# A minibinder interface on a carboxymuconolactone decarboxylase-like protein

The binder covers a surface of helices and connecting loops, where aliphatic side chains lie alongside polar and charged ones. This surface belongs to a carboxymuconolactone decarboxylase-like domain-containing protein from unclassified Chloroflexota, and the sequence shown may be one domain of it.

Target sequence: MPTIRIPEESQHSDMVRKIDAMIRELSKAPAMTPSTRALGLRPSLLMINHQELAYVMATRKLMNQQKRMIALAVAAVAAAPYELVAHTRGLQREYAMSDSEIVEVVATIAHVSSINLFEQAIAAFNDGAPMRAGDPSLPILVEVRQRLGNVPRYFLYMAADAQFAKIVLDREIATIHEGEVSRLNKELRQLGMTNEQLFEATTVVSVFGKNSAFSTALQLEPMPA

Starting minibinder, 82 residues: MRLSKEEKAWLRFIVSLIYYMKNGNLEGFIEALKEYMKVIAKNNGMTKEELKEVLKDAFGGNPEIYARVLEELADVLEELES

The predicted pose of the binder on its target:
């Protein structure tokens, strides 16, 4: 339940409805969204929101589908239910992503989130129990090196329990290292990792981080399907 | 039906960037970068020198991160020489 009363579309001025139309041209939302209805209480903030979206969607160093996937990842890390629904629907509506492809995206994000939590524990307990690095000659770590070609640092610590390390290794291979030959191979090769591409990715993370914080703080509810 | 290995490696890198921005997890960011660079270098037939140029362009403005990136990717760079 939202923390404030969110005006209905009909309660907003013509000015707000004009800004909404500009936003929806970019977002492809089928109606005025709850976030627009909330931001419309401050029309100058809504206009700036439009300008941010126009900026993010206008750049050409990243594909717009990639930017929507970044937005979904930001929402997942922020645990922002409103944005999760919005970006999932956007990916499916605009880019024909199947439910199976969405699961692959979300599984990848979840795997990285799981690893990040473990890495935070390593940092918190460095060189102290329970987080001590295992010997690289341990059989499970030899298997990690064989299957991945290297031993990521977090596996050194997970090897304290070979069964756990094995589960994570299998999950990493299944989520990250399996897949088809990319339809986006040309785009990824052309993109590389230039300063401009990294800057653009950062701006997308920043803008959608703000969106996730806004919708979560107001407890906005997704539009009905 | 399935995302490509390149798309998944890129997505992992992006999520790791988000976490680095959020909580300073440099270690996780470097691991994800290493994996992404391995995939990109392999798929594009990049030389060691080409990969070094990409890393310098991306990270050369921060000497501490750049030095760390070069250390962690040393095995990848050596693999490209063979």
């Amino acid at each position: 339940m939202p923390t404030i009363r969110i005006p209905e579309e009909s309660q907003h001025s013509d000015m707000v409805r004009k800004i909404d139309a500009m936003i929806r041209e970019l977002s492809k939302a089928p109606a005025m969204t709850p976030s627009t209805r909330a931001l419309g209480l401050r029309p100058s903030l809504l206009m700036i929101n439009h300008q941010e979206l126009a900026y993010v969607m206008a750049t050409r160093k990243l594909m717009n589908q990639q930017k929507r996937m970044i937005a979904l990842a930001v929402a997942a890390v922020a645990a922002a239910p409103y944005e999760l629904v919005a970006h999932t629907r956007g990916l499916q509506r605009e880019y024909a992503m199947s439910d199976s492809e969405i699961v692959e995206v979300v599984a990848t994000i979840a795997h990285v989130s799981s690893i990040n939590l473990f890495e935070q524990a390593i940092a918190a307990f460095n060189d102290g129990a329970p987080m001590r690095a295992g010997d690289p000659s341990l059989p499970i770590l030899v298997e990690v090196r064989q299957r991945l070609g290297n031993v990521p640092r977090y596996f050194l610590y997970m090897a304290a329990d070979a069964q756990f390390a094995k589960i994570v290794l299998d999950r990493e291979i299944a989520t990250i290292h399996e897949g088809e030959v990319s339809r986006l191979n040309k785009e990824l090769r052309q993109l590389g990792m230039t300063n401009e591409q990294l800057f653009e990715a950062t701006t997308v993370v920043s803008v959608f981080g703000k969106n996730s914080a806004f919708s979560t703080a107001l407890q906005l509810e997704p539009m009905p399907a | 039906m399935r995302l490509s290995k390149e798309e998944k490696a890129w997505l992992r890198f992006i999520v790791s960037l988000i976490y680095y921005m959020k909580n300073g997890n440099l270690e996780g960011f470097i691991e994800a970068l290493k994996e992404y660079m391995k995939v990109i270098a392999k798929n594009n037939g990049m030389t060691k020198e080409e990969l070094k140029e990409v890393l310098k362009d991306a990270f050369g403005g921060n000497p501490e991160i750049y030095a760390r990136v070069l250390e962690e990717l040393a095995d990848v760079l050596e693999e490209l020489e063979s």

All structures and outcomes described here are computational predictions of the interface, and none is measured. Each mutant is made from the running best, which is initially the starting design.

## Helix 1 and its flanking contacts

Once R12Y+D57Y is in the sequence, predicted affinity is lower. Binder Tyr12 keeps the arginine's contacts with target Val112, Ile176 and Tyr154 but loses its salt bridge to Glu172. Binder Tyr57 stays against target Thr194 without the backbone hydrogen bond to Asn195, and nearby packing on target Met193 is lost. Either substitution could be responsible.

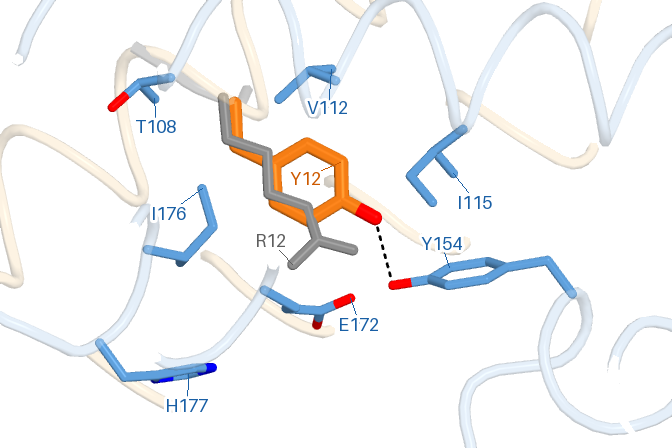
R12Y near target Val112, Tyr154, Glu172 and Ile176, with the old side chain gray, the new one orange and target residues blue. Dashes in these pictures mark polar contacts in a single prediction; the text counts only contacts that most of the models share.

If L11E+L17P is introduced, the prediction is a severe impairment of binding. Binder Leu11 normally rests on target Val105, Thr108 and Ile109, while binder Leu17 only grazes target Ala201. The mutant cannot be placed reliably, so its contacts are unknown. A charge on a largely nonpolar patch and a proline within a helix are both plausible causes.

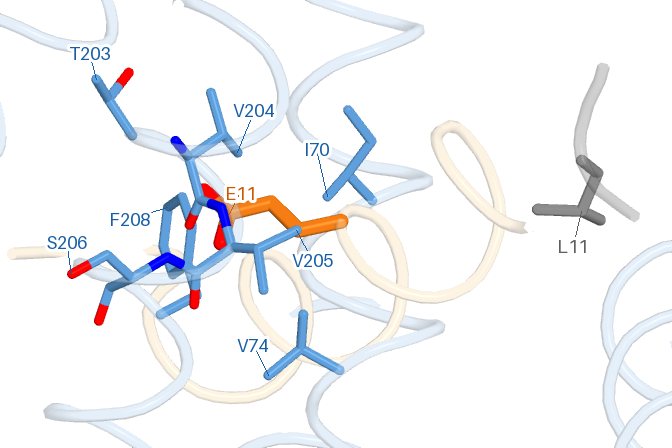
L11E, overlaid on the earlier design's pose, near target Ile70, Val74 and Val205.

The K8L+A58M mutant underperforms the running best in modelled binding. Binder Lys8 lies against target Glu104 and Ile176 and hydrogen-bonds to the backbone of Thr175 and Glu178. A leucine side chain cannot donate such bonds and only brushes this site. That loss may outweigh the contact binder Met58 adds with target Thr194.

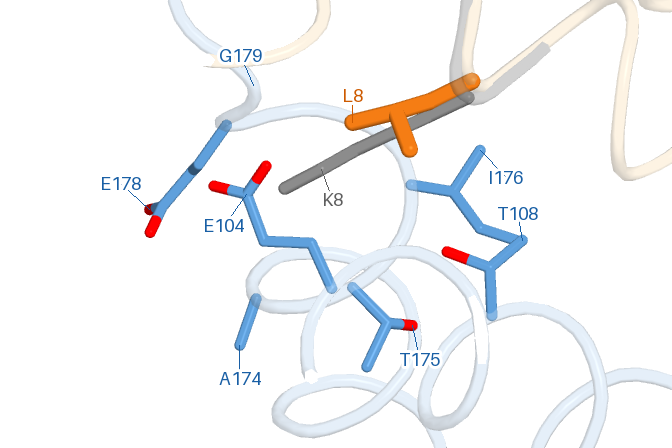
K8L beside target Glu104, Thr175, Ile176 and Glu178.

Our model estimates that R2N+L11D greatly diminishes binding. Binder Arg2 forms salt bridges with target Glu104 and Glu178, whereas asparagine finds no lasting partner. Binder Asp11 gives up the leucine's packing and scarcely reaches target Thr108. Both acidic replacements suggest that position 11 needs a nonpolar side chain, although neither occurs alone. The starting design remains the running best.

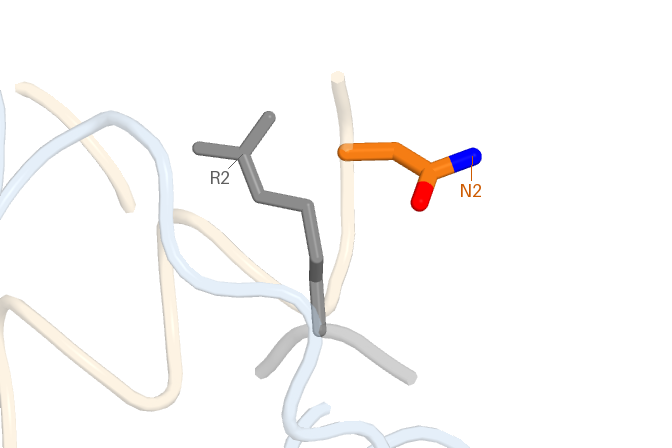
R2N, with the old binder overlaid on the new pose and no target residue close enough to draw.

## The N-terminal segment and helix 2

Versus the running best, K5R+R12F+N43D is predicted to bind better. Binder Phe12 trades the arginine's polar bonds for packing against target His111 and Ile115, while keeping Val112 and Ile176. This mostly nonpolar patch may suit a ring without a hydroxyl, since the earlier tyrosine does not gain those contacts. Binder Arg5 adds a backbone hydrogen bond with target Glu180 as binder Leu3 loses one, and binder Asp43 meets target Val181. The credit cannot be divided, and all three substitutions are carried forward.

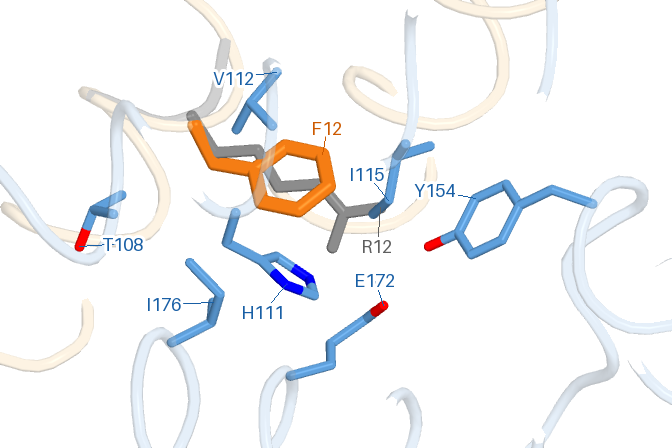
R12F among target His111, Val112, Ile115 and Ile176.

With M1S+L33Y in the sequence, expected affinity is higher. Binder Met1 only skims the target, while the backbone of Ser1 hydrogen-bonds to target Glu101, perhaps because a smaller residue lets the terminus settle closer. Binder Tyr33 touches target Met193 less than leucine does, but binder Trp10 now reaches that methionine, and binder Lys34 and Glu35 engage target Asn150. The benefit may therefore be partly indirect. Both substitutions join the running best.

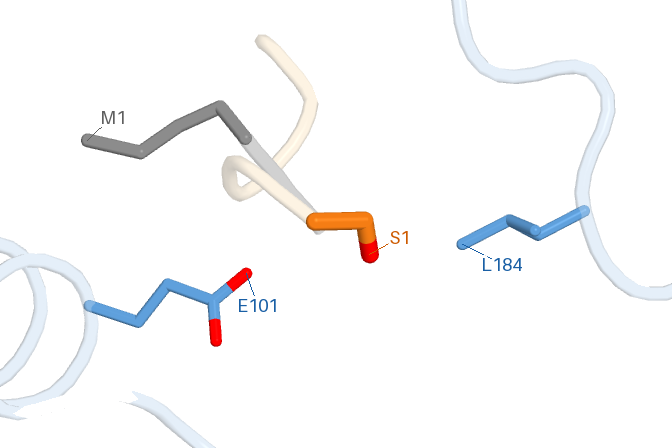
M1S near target Glu101 and Leu184, with the old binder overlaid on the new pose.

If R5F+E6Q is introduced, computed binding is impaired. Binder Arg5 follows the target from His177 into the adjoining loop, hydrogen-bonding to the backbone of Gly179 and Glu180. Phenylalanine lies against target Ile176 and His177 without those bonds. Binder position 6 has only marginal contact with target Ser182 either way, so the loosened hold on the loop is the likelier cause.

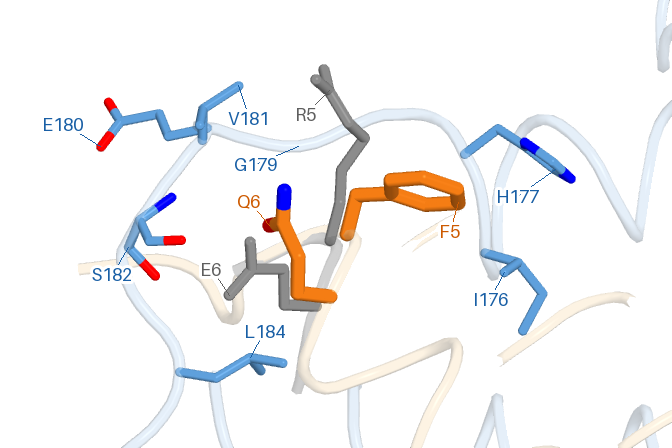
R5F+E6Q beside target Ile176, His177, Gly179, Glu180 and Ser182.

## The large side chains of helices 1 and 2

The Y19Q+Y36E mutant falls far short of the running best in predicted binding. Binder Tyr19 contacts target Val77, Ser113 and Asn116, with a hydrogen bond to the serine, and binder Tyr36 covers target Gly192 and Met193. No dependable arrangement of the mutant complex emerges. Replacing both rings with smaller polar groups presumably removes packing at both sites.

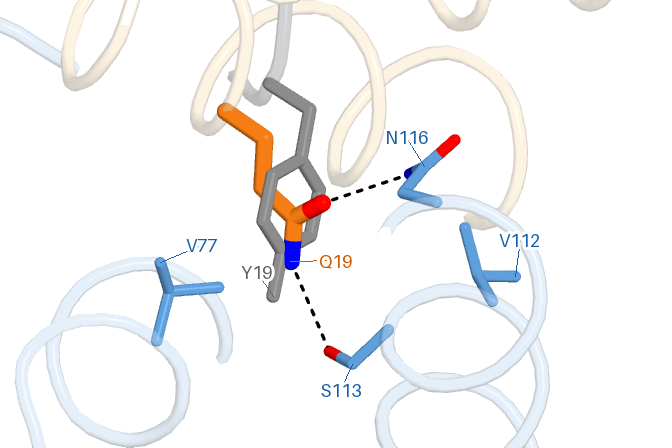
Y19Q near target Val77, Ser113 and Asn116.

By our model's estimate, I18W+E27D sharply reduces binding. Binder Ile18 fits among target Ala73, Val74, Val77 and Val205. Tryptophan leaves target Ala73 and extends to Ala78 and Gly209, while hydrogen bonds near the binder's N-terminus disappear. Binder position 27 keeps its contact with target Arg153, which points toward the bulky indole shifting helix 1.

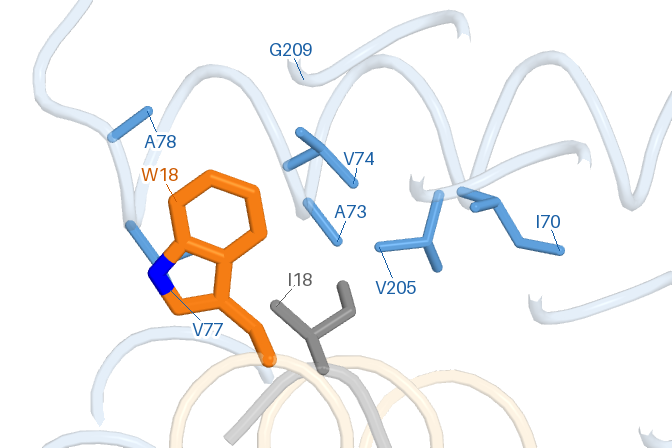
I18W among target Ala73, Val74, Val77, Ala78, Val205 and Gly209.

Compared with the running best, R5I+W10Q is expected to bind far worse. Binder Trp10 spans target Gln66, Met69, Ile70 and Met193, whereas glutamine reaches only Gln66. Its new hydrogen bond there probably cannot replace so much nonpolar packing. Binder Ile5 also loses contact with target Glu178 and the hydrogen bond to Gly179, so both substitutions may contribute.

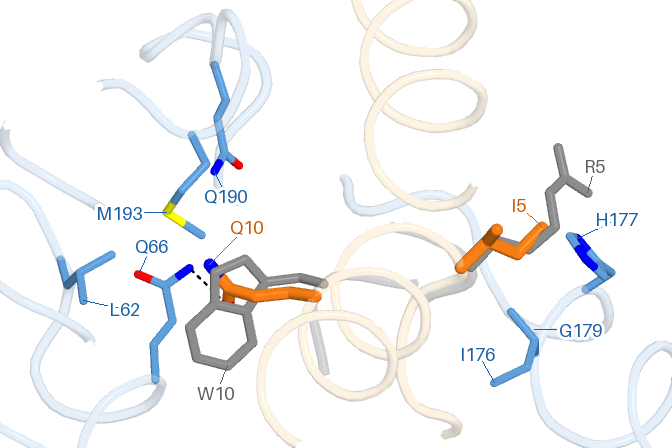
R5I+W10Q near target Gln66, His177, Gly179 and Met193.

Once Y19T+Y33I is present, modelled affinity is much lower. Binder Thr19 hydrogen-bonds to target Asn116 but appears too short to reach Val77 and Ser113 as tyrosine does. Binder Phe12 also slips off target His111 and Ile115. Binder Ile33 forfeits only a faint contact with target Met193, making position 19 the stronger suspect.

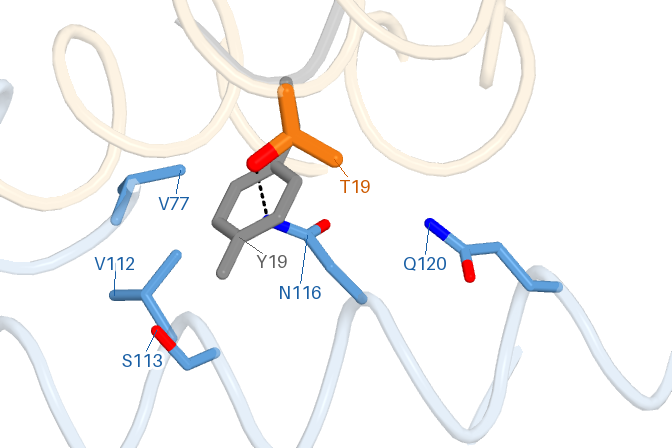
Y19T beside target Val77, Ser113 and Asn116.

If A9L+F13L is introduced, the predicted verdict is essentially no change in binding. Binder Leu9 sits against target Ile176, which alanine hardly reaches. Binder Leu13 keeps target Met193 but releases Leu198, which binder Phe29 picks up. Gains and losses may cancel, and neither substitution is carried forward.

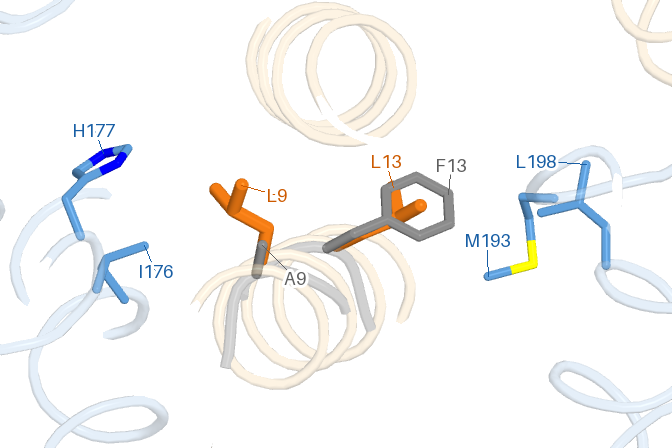
A9L+F13L near target Ile176, Met193 and Leu198.

The Y19N+M37Y mutant trails the running best in computed binding. Like threonine, binder Asn19 contacts only target Asn116, and binder Phe12 again loses target His111 and Ile115. This recurrence suggests that the tyrosine at position 19 helps seat the helix. Binder Tyr37 keeps the methionine's contact with target Gly192 and adds a hydrogen bond to the backbone of Met193, which may offset part of the loss.

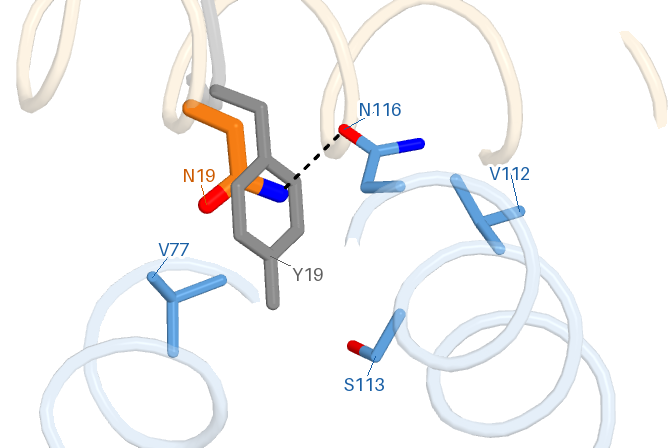
Y19N beside target Val77, Val112, Ser113 and Asn116.

## The N-terminal loop and the length of helix 1

Our model estimates that L3V+K8F weakens binding. Binder Phe8 spreads over target Thr108, His111, Glu172, Thr175 and Ile176 but lacks the lysine's hydrogen bond to the backbone of Glu178. Binder Val3 moves its backbone hydrogen bond from target Glu104 to His177, and binder Ser1 and Arg5 lose hydrogen bonds too. Broader packing apparently does not compensate for this disturbed polar network.

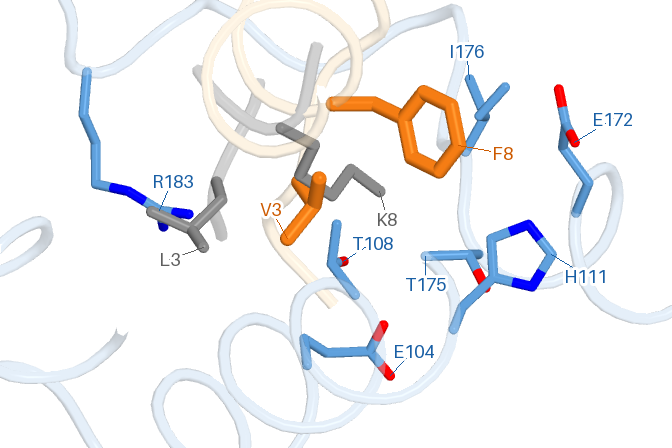
L3V+K8F near target Glu104, Thr108, His111, Glu172 and Ile176.

Versus the running best, S1M+R5K+F12R, which restores three starting residues, is predicted to bind worse. Binder Met1 loses the hydrogen bond to target Glu101, and binder Lys5 loses those to target Gly179 and Glu180. Binder Arg12 regains its bonds with target Tyr154 and Glu172 but leaves His111 and Ile115. The result supports the earlier substitutions as a group without isolating any.

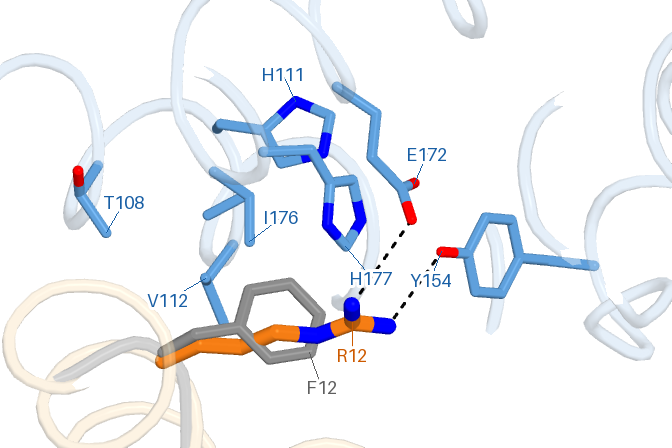
F12R among target His111, Val112, Tyr154, Glu172 and Ile176.

Once K8R+W10Y+F59Q is in the sequence, predicted affinity is far lower. Binder Arg8 forms a salt bridge with target Glu104 and bonds to the backbone of Ala174 instead of Glu178. Binder Tyr10 makes only glancing contacts where tryptophan packs broadly, and binder Gln59 loses the phenylalanine's contact with target Leu198. Reduced nonpolar packing is a likely cause, although the substitution at position 8 may share the cost.

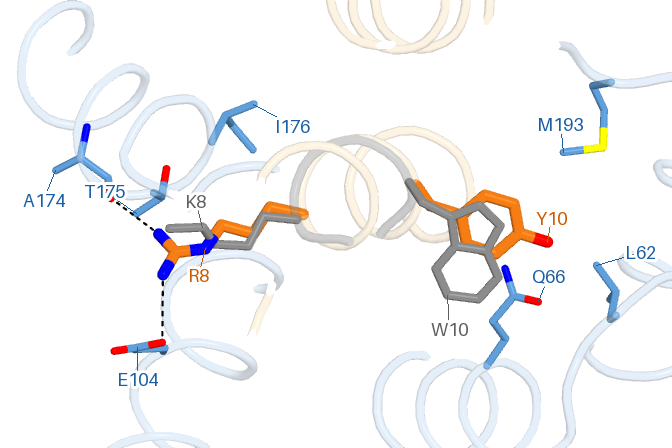
K8R+W10Y near target Gln66, Glu104, Ala174, Ile176 and Met193.

If R2S+L17I is introduced, modelled binding improves. Binder Arg2, which by now has no salt bridges, makes a backbone hydrogen bond to target Glu101, a residue that the serine replacing it only brushes. Binder Ile17, like leucine, has little target contact. Elsewhere, binder Ser1 bonds to target Glu101 through its side chain instead of its backbone, and binder Tyr36 gains a hydrogen bond to the backbone of target Met193. Contacts at the substituted positions do not explain the gain. Both substitutions are kept.

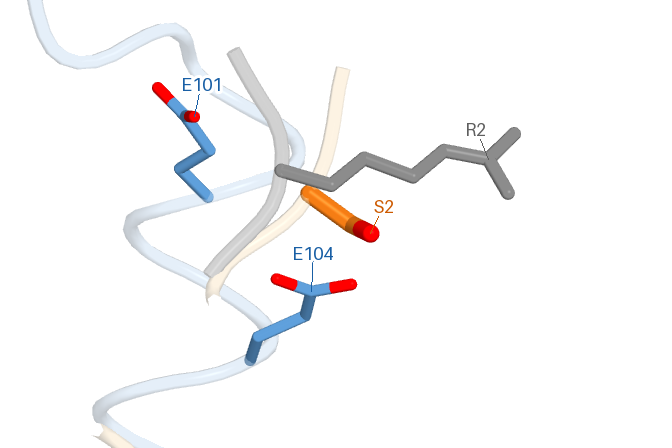
R2S beside target Glu101 and Glu104.

The L11E+I18L mutant greatly underperforms the running best in predicted binding. The substitutions alter the binder's leucine against target Val105, Thr108 and Ile109 and its isoleucine against target Ala73, Val74, Val77 and Val205. The mutant's position is too uncertain to assign new contacts. Every mutant with an acid at position 11 fares far worse, which implicates the glutamate, though the subtler change of shape at position 18 may also matter.

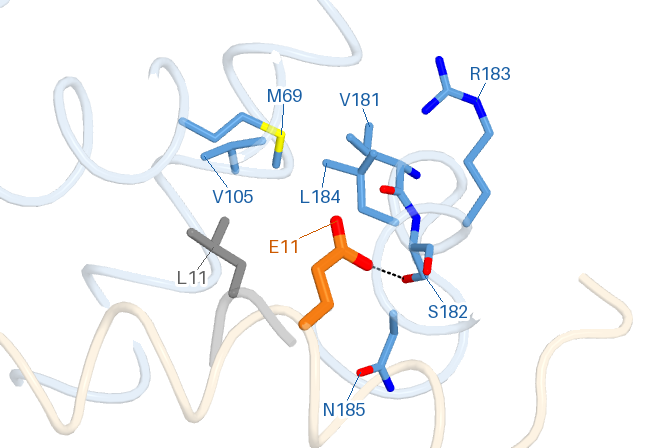
L11E with target Met69, Val105, Ser182 and Leu184.

## The complete interface

The overall best design carries M1S+R2S+K5R+R12F+L17I+L33Y+N43D. It is predicted to bind far better than the starting design, and its interface is modelled with confidence.

Final sequence: SSLSREEKAWLFFIVSIIYYMKNGNLEGFIEAYKEYMKVIAKDNGMTKEELKEVLKDAFGGNPEIYARVLEELADVLEELES

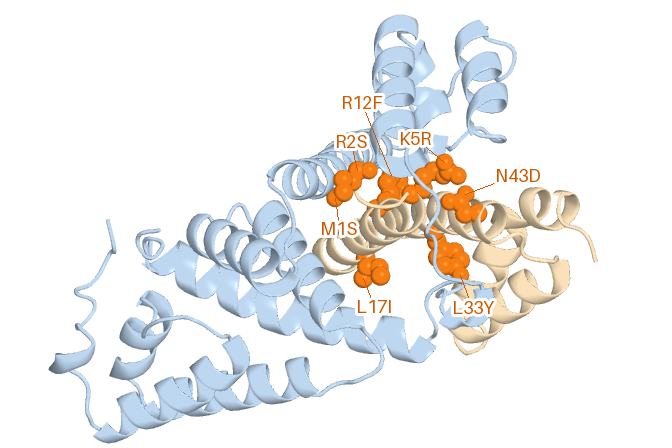
The whole final complex, with the target pale blue, the binder pale orange and side chains that differ from the start as orange spheres.

Because every mutant combines substitutions, preferences at single positions are inferences. The predictions favor a largely nonpolar face on binder helix 1. Its main elements are tryptophan at position 10 over target Met69, Ile70 and Met193, leucine at 11 against target Val105 and Ile109, phenylalanine at 12 beside target His111 and Ile115, and isoleucine at 18 among target Val74, Val77 and Val205. Tyrosine at 19 supplies both packing and a hydrogen bond to target Ser113. Position 13 appears to tolerate leucine, at least alongside A9L.

Around this face, the predictions favor hydrogen bonds, with binder Ser1 at target Glu101 and binder Arg5 and Lys8 along the target backbone from Glu178 to Glu180. They also favor keeping the rings of binder Tyr36 and Phe59 against target Met193 and Leu198. The binder substitutions they disfavor are acids at 11, smaller polar residues at 10 or 19, tryptophan at 18, nonpolar residues at 5 or 8, and proline within helix 1.